# Mutations in a minibinder against a Mytilus HEPN domain protein

The target was the DZIP3-like HEPN domain-containing protein from Mytilus.

Target sequence: MATSITKEEDNFLRIVYLNYRVGTTALRRYFDNVHPNLPSDLSSPTNKSILASLHKPTPRGQRKVLYQEQWDILYPPSGSHVVSSADLDVTLMVCLLRNIPQKVIPPINGFDALPQSTDLSRGAHIARIKYYKNYLVSHSKDGKLSNADFNTIWIDLEMAIIGLGNQHDVKDAAEAKSKSLDYNSLQELVHIDTRLNYHTNEIAKQTSKIEKLETTVEAMEKGNI

Starting binder: MTPKMKEFFSLVRQWRMAVEDYNYVKTYGAGDLEASKEAESIAFDIKSLSDQIVEVFNEILAE

The predicted pose of the binder on its target:
């Protein structure tokens, strides 16, 4: 007896596959075209200054755009690791595309809203990938999509993949709709993503603690305390 | 530099490298189950190294 899932559960997992695998790959391909020498772009004093301003709260108390763990990915504390687009998640790739040259032209409704279906700009396609990545995380507990929502989301993601990627990405998107999916692996993937968010937060807490300990031991070694 | 202080700094270097590896694998492996499992394994290694750093620090204080 095969464990069956509902159509609505299949719809959700199929969008997870499309976004997580095909959409992210297309976005990374576009990102690499914009930043073919990412370390050089990140080492630019002008670019570093722009990104540093996103790391700090604004005078009006607006939320940080770059959190400490994102900053550490772009500018590793050790300084020995060479950063590539493979180091970057969707959120961080979009942040760079929005903020450092050659900046993507913002879509009509901005990068933080779902674009209208008539907006076919590169900025709109990037916004679709970003929006639906966040959508899947926030809806992972329920794990269901109606057929109507599935069709709408699929069309948006497929348009984004066509606009950002190459013919291989387009073929992968077309195949994804009828592909035999490993449901257990996709469910596990969504759940592990949630646990990785937890681990990232815990590592950030320990980083602050360990840096304080390191400073203390350095002072003891020098005889200052 | 005492032997415990040398041990402390060695653990901090290992921990820092593991954090960099974690961030790389987590980001690169987004959307891939095996890579995501690798990232979680590294997160556990980071926790172990963090605990060892604290333990060695307390031993330095006891000297």

All structures and outcomes here came from computational prediction, and none was measured in an assay.

1. With Y22I+Y28E, predicted affinity was preserved relative to the template (the best design so far, here the starting binder). Binder Y22 had hydrogen-bonded to target T200 and the L196 backbone, whereas isoleucine only grazed target I203. A new hydrogen bond from binder K26 to target T200 may have compensated. Position 28 made no lasting contact in either form, and the template was kept.

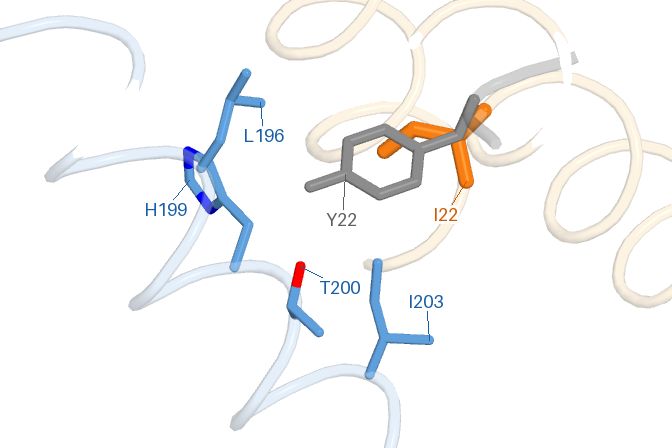
Y22I beside target L196, H199, T200 and I203, with the old side chain gray, the new one orange and target residues blue. These views use one predicted model apiece and draw its polar contacts as dashes; some don't hold up in repeat predictions, and the text doesn't count them.

2. The E55K+V56A mutations spared predicted affinity. Neither position, both in the binder's second helix, engaged the target steadily before or after, which probably explains the tolerance. The template was unchanged.

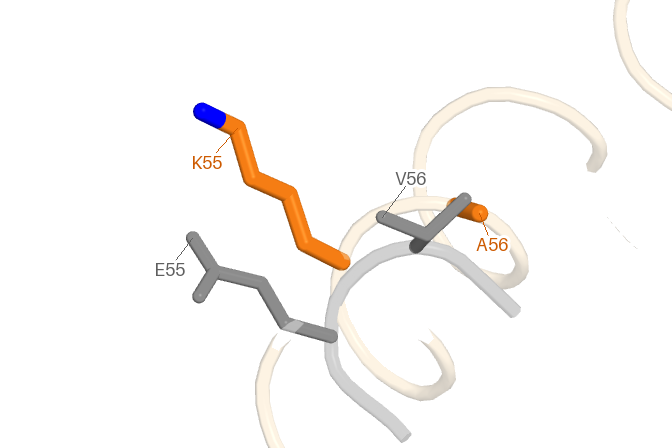
E55K+V56A, with no target residue near enough to draw.

3. Given M5Q+A43G, the binder was predicted to bind much like the template, which was retained. In the first helix, Q5 kept methionine's contacts with target V217 and E221 but lost M220. In the second, G43 barely reached target H199, and binder E40 lost its hydrogen bond to that histidine. A new bond between binder W15 and target Q206 may have offset these losses.

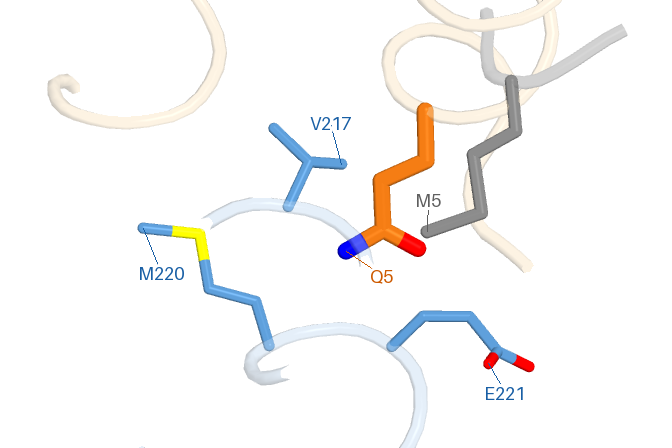
M5Q beside target V217, M220 and E221.

4. Modelled binding after N23F+I60V was on par with that of the template. F23 reached target Y67, E69 and T200, where asparagine had no steady partner, while the shorter V60 kept target M220 but lost V217. The added aromatic packing brought no net gain, and the design was not adopted.

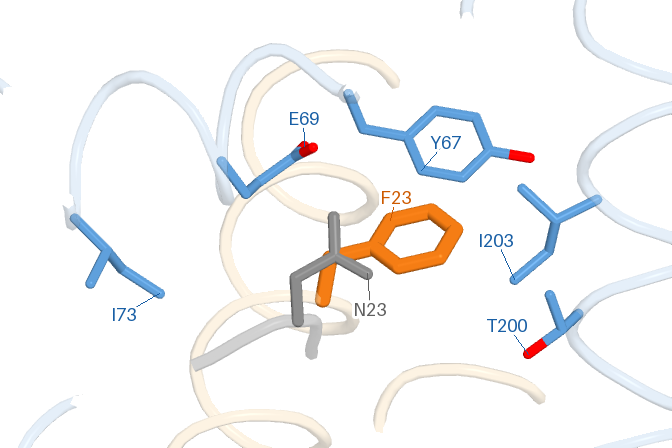
N23F beside target Y67, E69, I73, T200 and I203.

5. Where A30L+F44Q was introduced, predicted affinity held steady and the template stood. L30, in the loop between the binder's helices, only brushed target V90 and K133. Q44 gave up most of phenylalanine's packing against target H199, suggesting that this ring was dispensable.

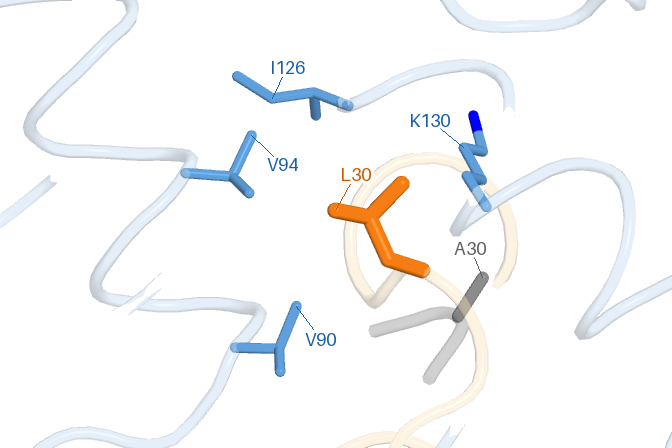
A30L near target V90, V94, I126 and K130, with the old binder laid onto the new pose.

6. The Y28A+I60V mutations boosted predicted affinity, and this design became the template. A28 settled against target D87, which the tyrosine had not done, and binder Y24 gained a hydrogen bond to the same aspartate. V60 again kept only target M220. A small residue at 28 may have let the end of the first helix approach the target loop, although neither mutation was tested alone.

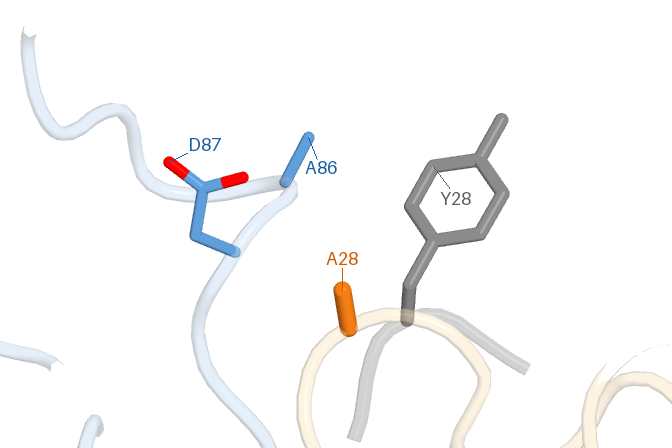
Y28A beside target A86 and D87.

7. Given Y22D+T27Q, the binder was expected to bind worse than the new template. D22 lost tyrosine's contacts with target L196, T200 and I203 and lay near the like-charged target D72. Q27 lost threonine's packing against target I73, L88 and D89. The binder shifted position and its Y24 left target D87, so disruption of both patches probably contributed.

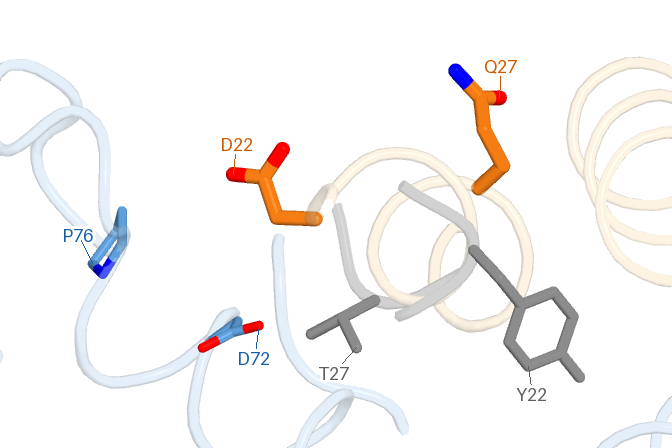
Y22D+T27Q near target D72 and P76, with the old binder laid onto the new pose.

8. Computed binding after L33M+F57Y was worse than that of the template. In the second helix, M33 kept target E188 but exchanged S185 for L189 and I192, while Y57 retained phenylalanine's contacts with target L213, T216 and V217. Binder Y24 stopped packing against target D87, although the binder's G31 backbone gained a hydrogen bond to target R21. These mixed changes did not clearly explain the decline.

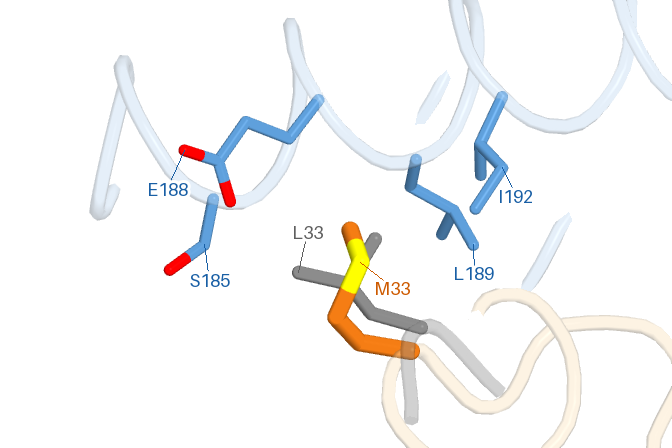
L33M beside target S185, E188, L189 and I192.

9. With A28L+L33R, predicted affinity fell. R33 formed a salt bridge with target E188 but lost leucine's contact with S185, and L28 scarcely met target D87. Binder Y24 also lost its hold on D87, and binder T27 lost target L88. A poorer fit against this target loop may have outweighed the new charge pair.

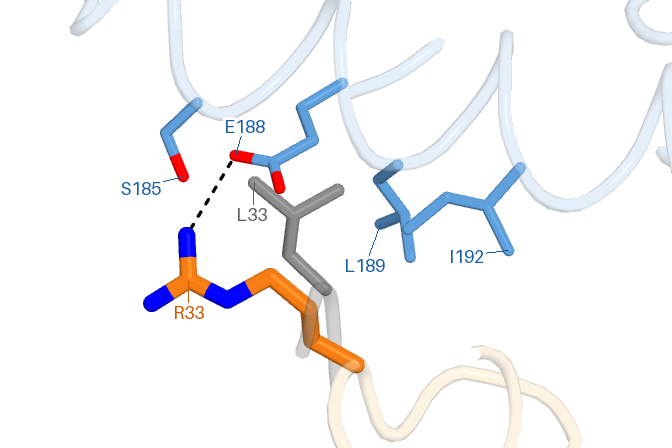
L33R beside target S185, E188, L189 and I192.

10. The Y24F+L33M mutations compromised predicted affinity. Lacking the hydroxyl, F24 could not hydrogen-bond to target D87, and it no longer rested against that residue or target H81. Binder A28 also lost D87. This suggested an anchoring role for the hydroxyl, but M33, which again moved toward target L189 and I192, was shared with design 8 and may have contributed.

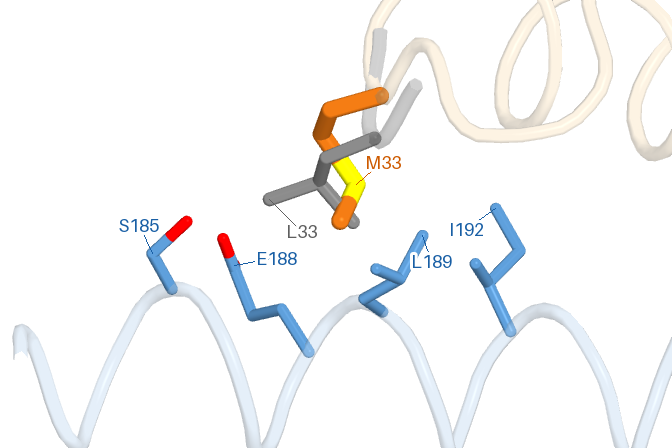
L33M among target S185, E188, L189 and I192.

11. Given K37I+E40V, the binder was predicted to bind less well. I37 touched target I192 as lysine had. V40 lay against target I192 and L196 but could not reproduce glutamate's salt bridge to R195 or hydrogen bond to H199. The binder's Y24 hydrogen bond and A28 packing at target D87 also disappeared. Nonpolar contact apparently did not replace the lost polar interactions.

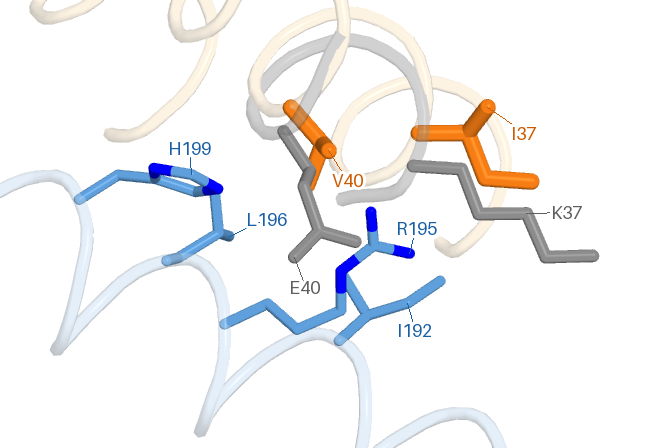
K37I+E40V beside target I192, R195, L196 and H199.

12. Modelled binding after W15R+A30E was far better than that of the template, which this design replaced. R15 kept tryptophan's packing against target T207 and I210, added Q206, and donated hydrogen bonds to T207 and the I203 backbone. Where alanine had only grazed target D89, E30 formed a salt bridge with target K133 and a hydrogen bond to the V90 backbone. These bonds plausibly outweighed repulsion from D89, but the contributions of the two mutations were not separated.

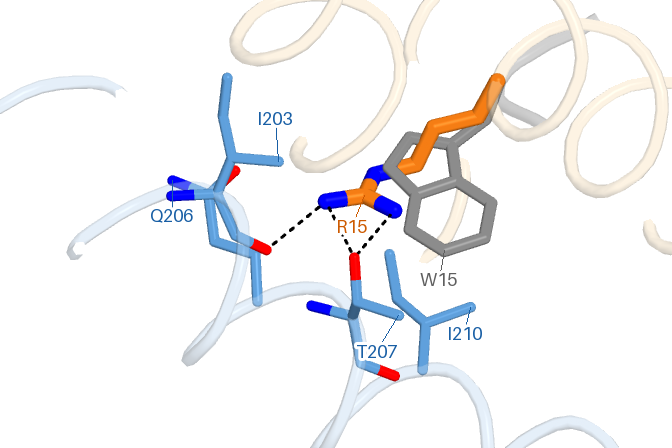
W15R beside target I203, Q206, T207 and I210.

13. Where Y22W+T27V was introduced, predicted affinity dropped. W22 still lay against target T200 and I203 but lost tyrosine's hydrogen bonds, and both it and binder K26 lost target L196. V27 kept threonine's packing partners without offering a hydroxyl. Because design 1 had tolerated losing the Y22 bonds, tryptophan's bulk or reduced polarity at 27 may have mattered more.

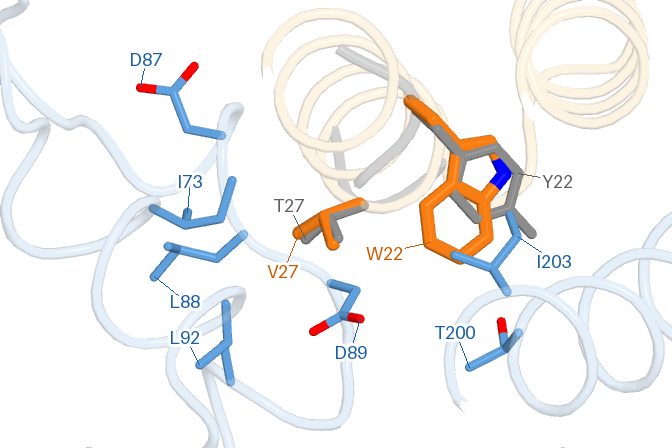
Y22W+T27V beside target residues including I73, L88, D89, T200 and I203.

14. The V54T+L61Q mutations left predicted affinity about the same and were not carried forward. Position 54 only skimmed target L213 in either form, and Q61 contacted target M220 as leucine had, although binder V60 lost that contact. This edge of the interface appeared to tolerate polar residues.

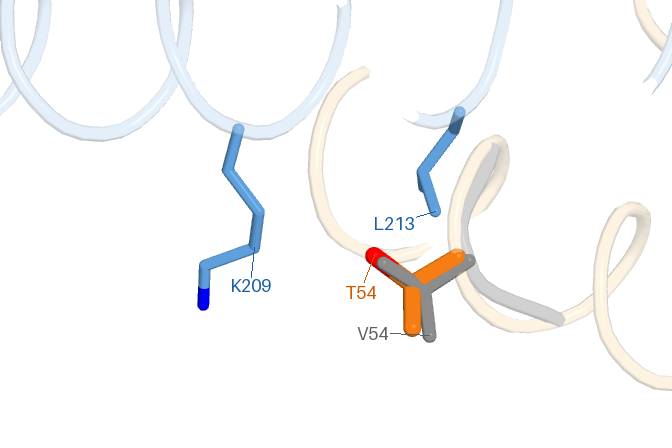
V54T beside target K209 and L213.

15. Given T27S+F57W, the binder was expected to bind about as well as the template, which remained in place. S27 kept target I73 and traded packing against L88 and D89 for hydrogen bonds to the D87 and D89 backbones. W57 retained target L213 but lost T216 and V217. The gains and losses may have cancelled.

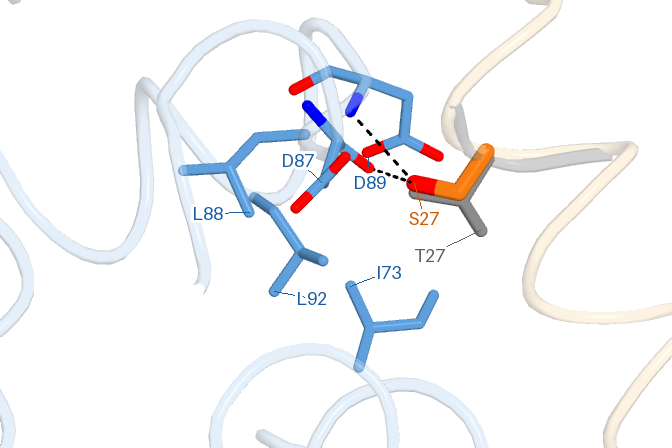
T27S beside target I73, D87, L88, D89 and L92.

16. Computed binding after M5L+E30I was far worse than that of the template. I30 touched target D89 but could form neither of glutamate's bonds to K133 and V90. L5 lost target M220 and E221 and barely reached V217. Binder M1 also left target E221, and the Y24 bond and A28 packing at target D87 were lost. Loosening at both ends of the interface may explain the size of the drop.

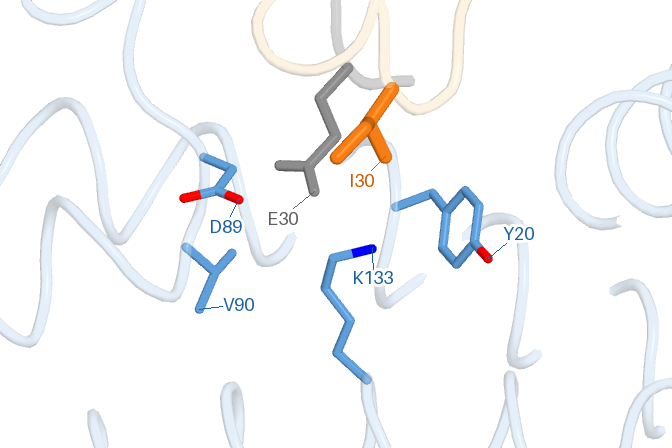
E30I beside target Y20, D89, V90 and K133.

17. With F8L+A28L, predicted affinity fell sharply. The F8 ring had spanned target L213, E214 and V217, whereas leucine reached only V217, and binder M1 and M5 both lost target E221. L28 still contacted target D87, but the hydrogen bond from binder Y24 disappeared, as in design 9. Reduced packing at 8 and crowding at 28 could both have contributed.

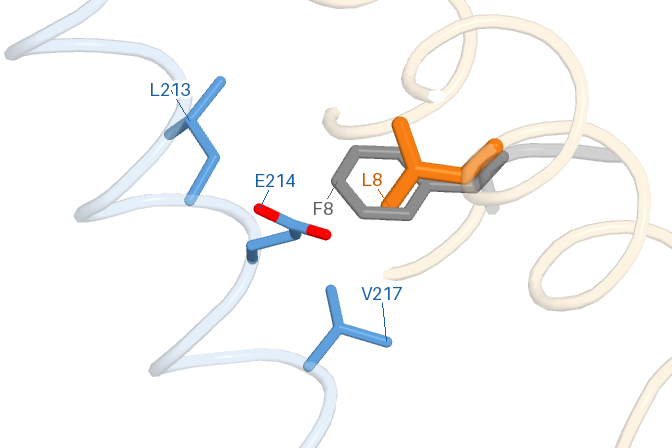
F8L beside target L213, E214 and V217.

Design 12 was the best overall. It carried W15R+Y28A+A30E+I60V, had a confidently modelled interface, and was predicted to bind far better than the starting binder.

Final binder: MTPKMKEFFSLVRQRRMAVEDYNYVKTAGEGDLEASKEAESIAFDIKSLSDQIVEVFNEVLAE

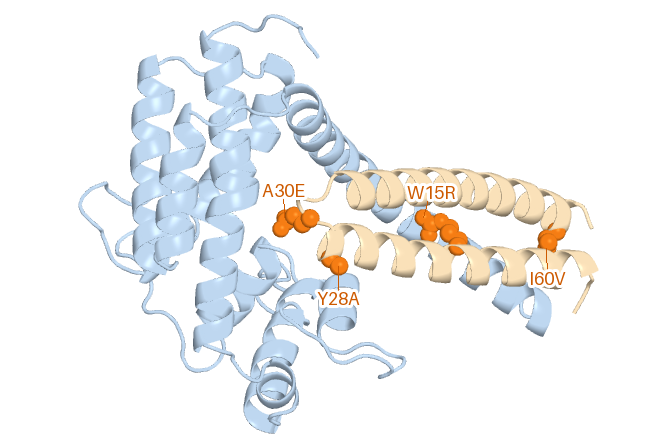
The final complex, with the target pale blue, the binder pale orange and the W15R, Y28A, A30E and I60V side chains as orange spheres.

The predictions favor a binder that follows the target helix from S185 to E221 while also gripping the target loop around D87. Since mutations came in pairs, the preferences at single positions are inferences. Along the helix, the favored design uses hydrophobic M5, F8 and F57 around target V217, a tyrosine at 22 against target L196 and T200, a long hydrogen-bond donor at 15 for target T207, and an acid at 40 for target R195. Near the loop, it places the Y24 hydroxyl and a small A28 at target D87, threonine or serine at 27, and glutamate at 30 for target K133 and the V90 backbone.

The predictions argue against leucine at binder position 8 or 28, aspartate or tryptophan at 22, methionine or arginine at 33, and nonpolar replacements for E30 or E40. Positions 44, 54, 55, 56 and 61 accepted the changes tried. The most consistent warning sign was reduced contact between binder Y24 and target D87, which accompanied nearly every predicted loss of affinity.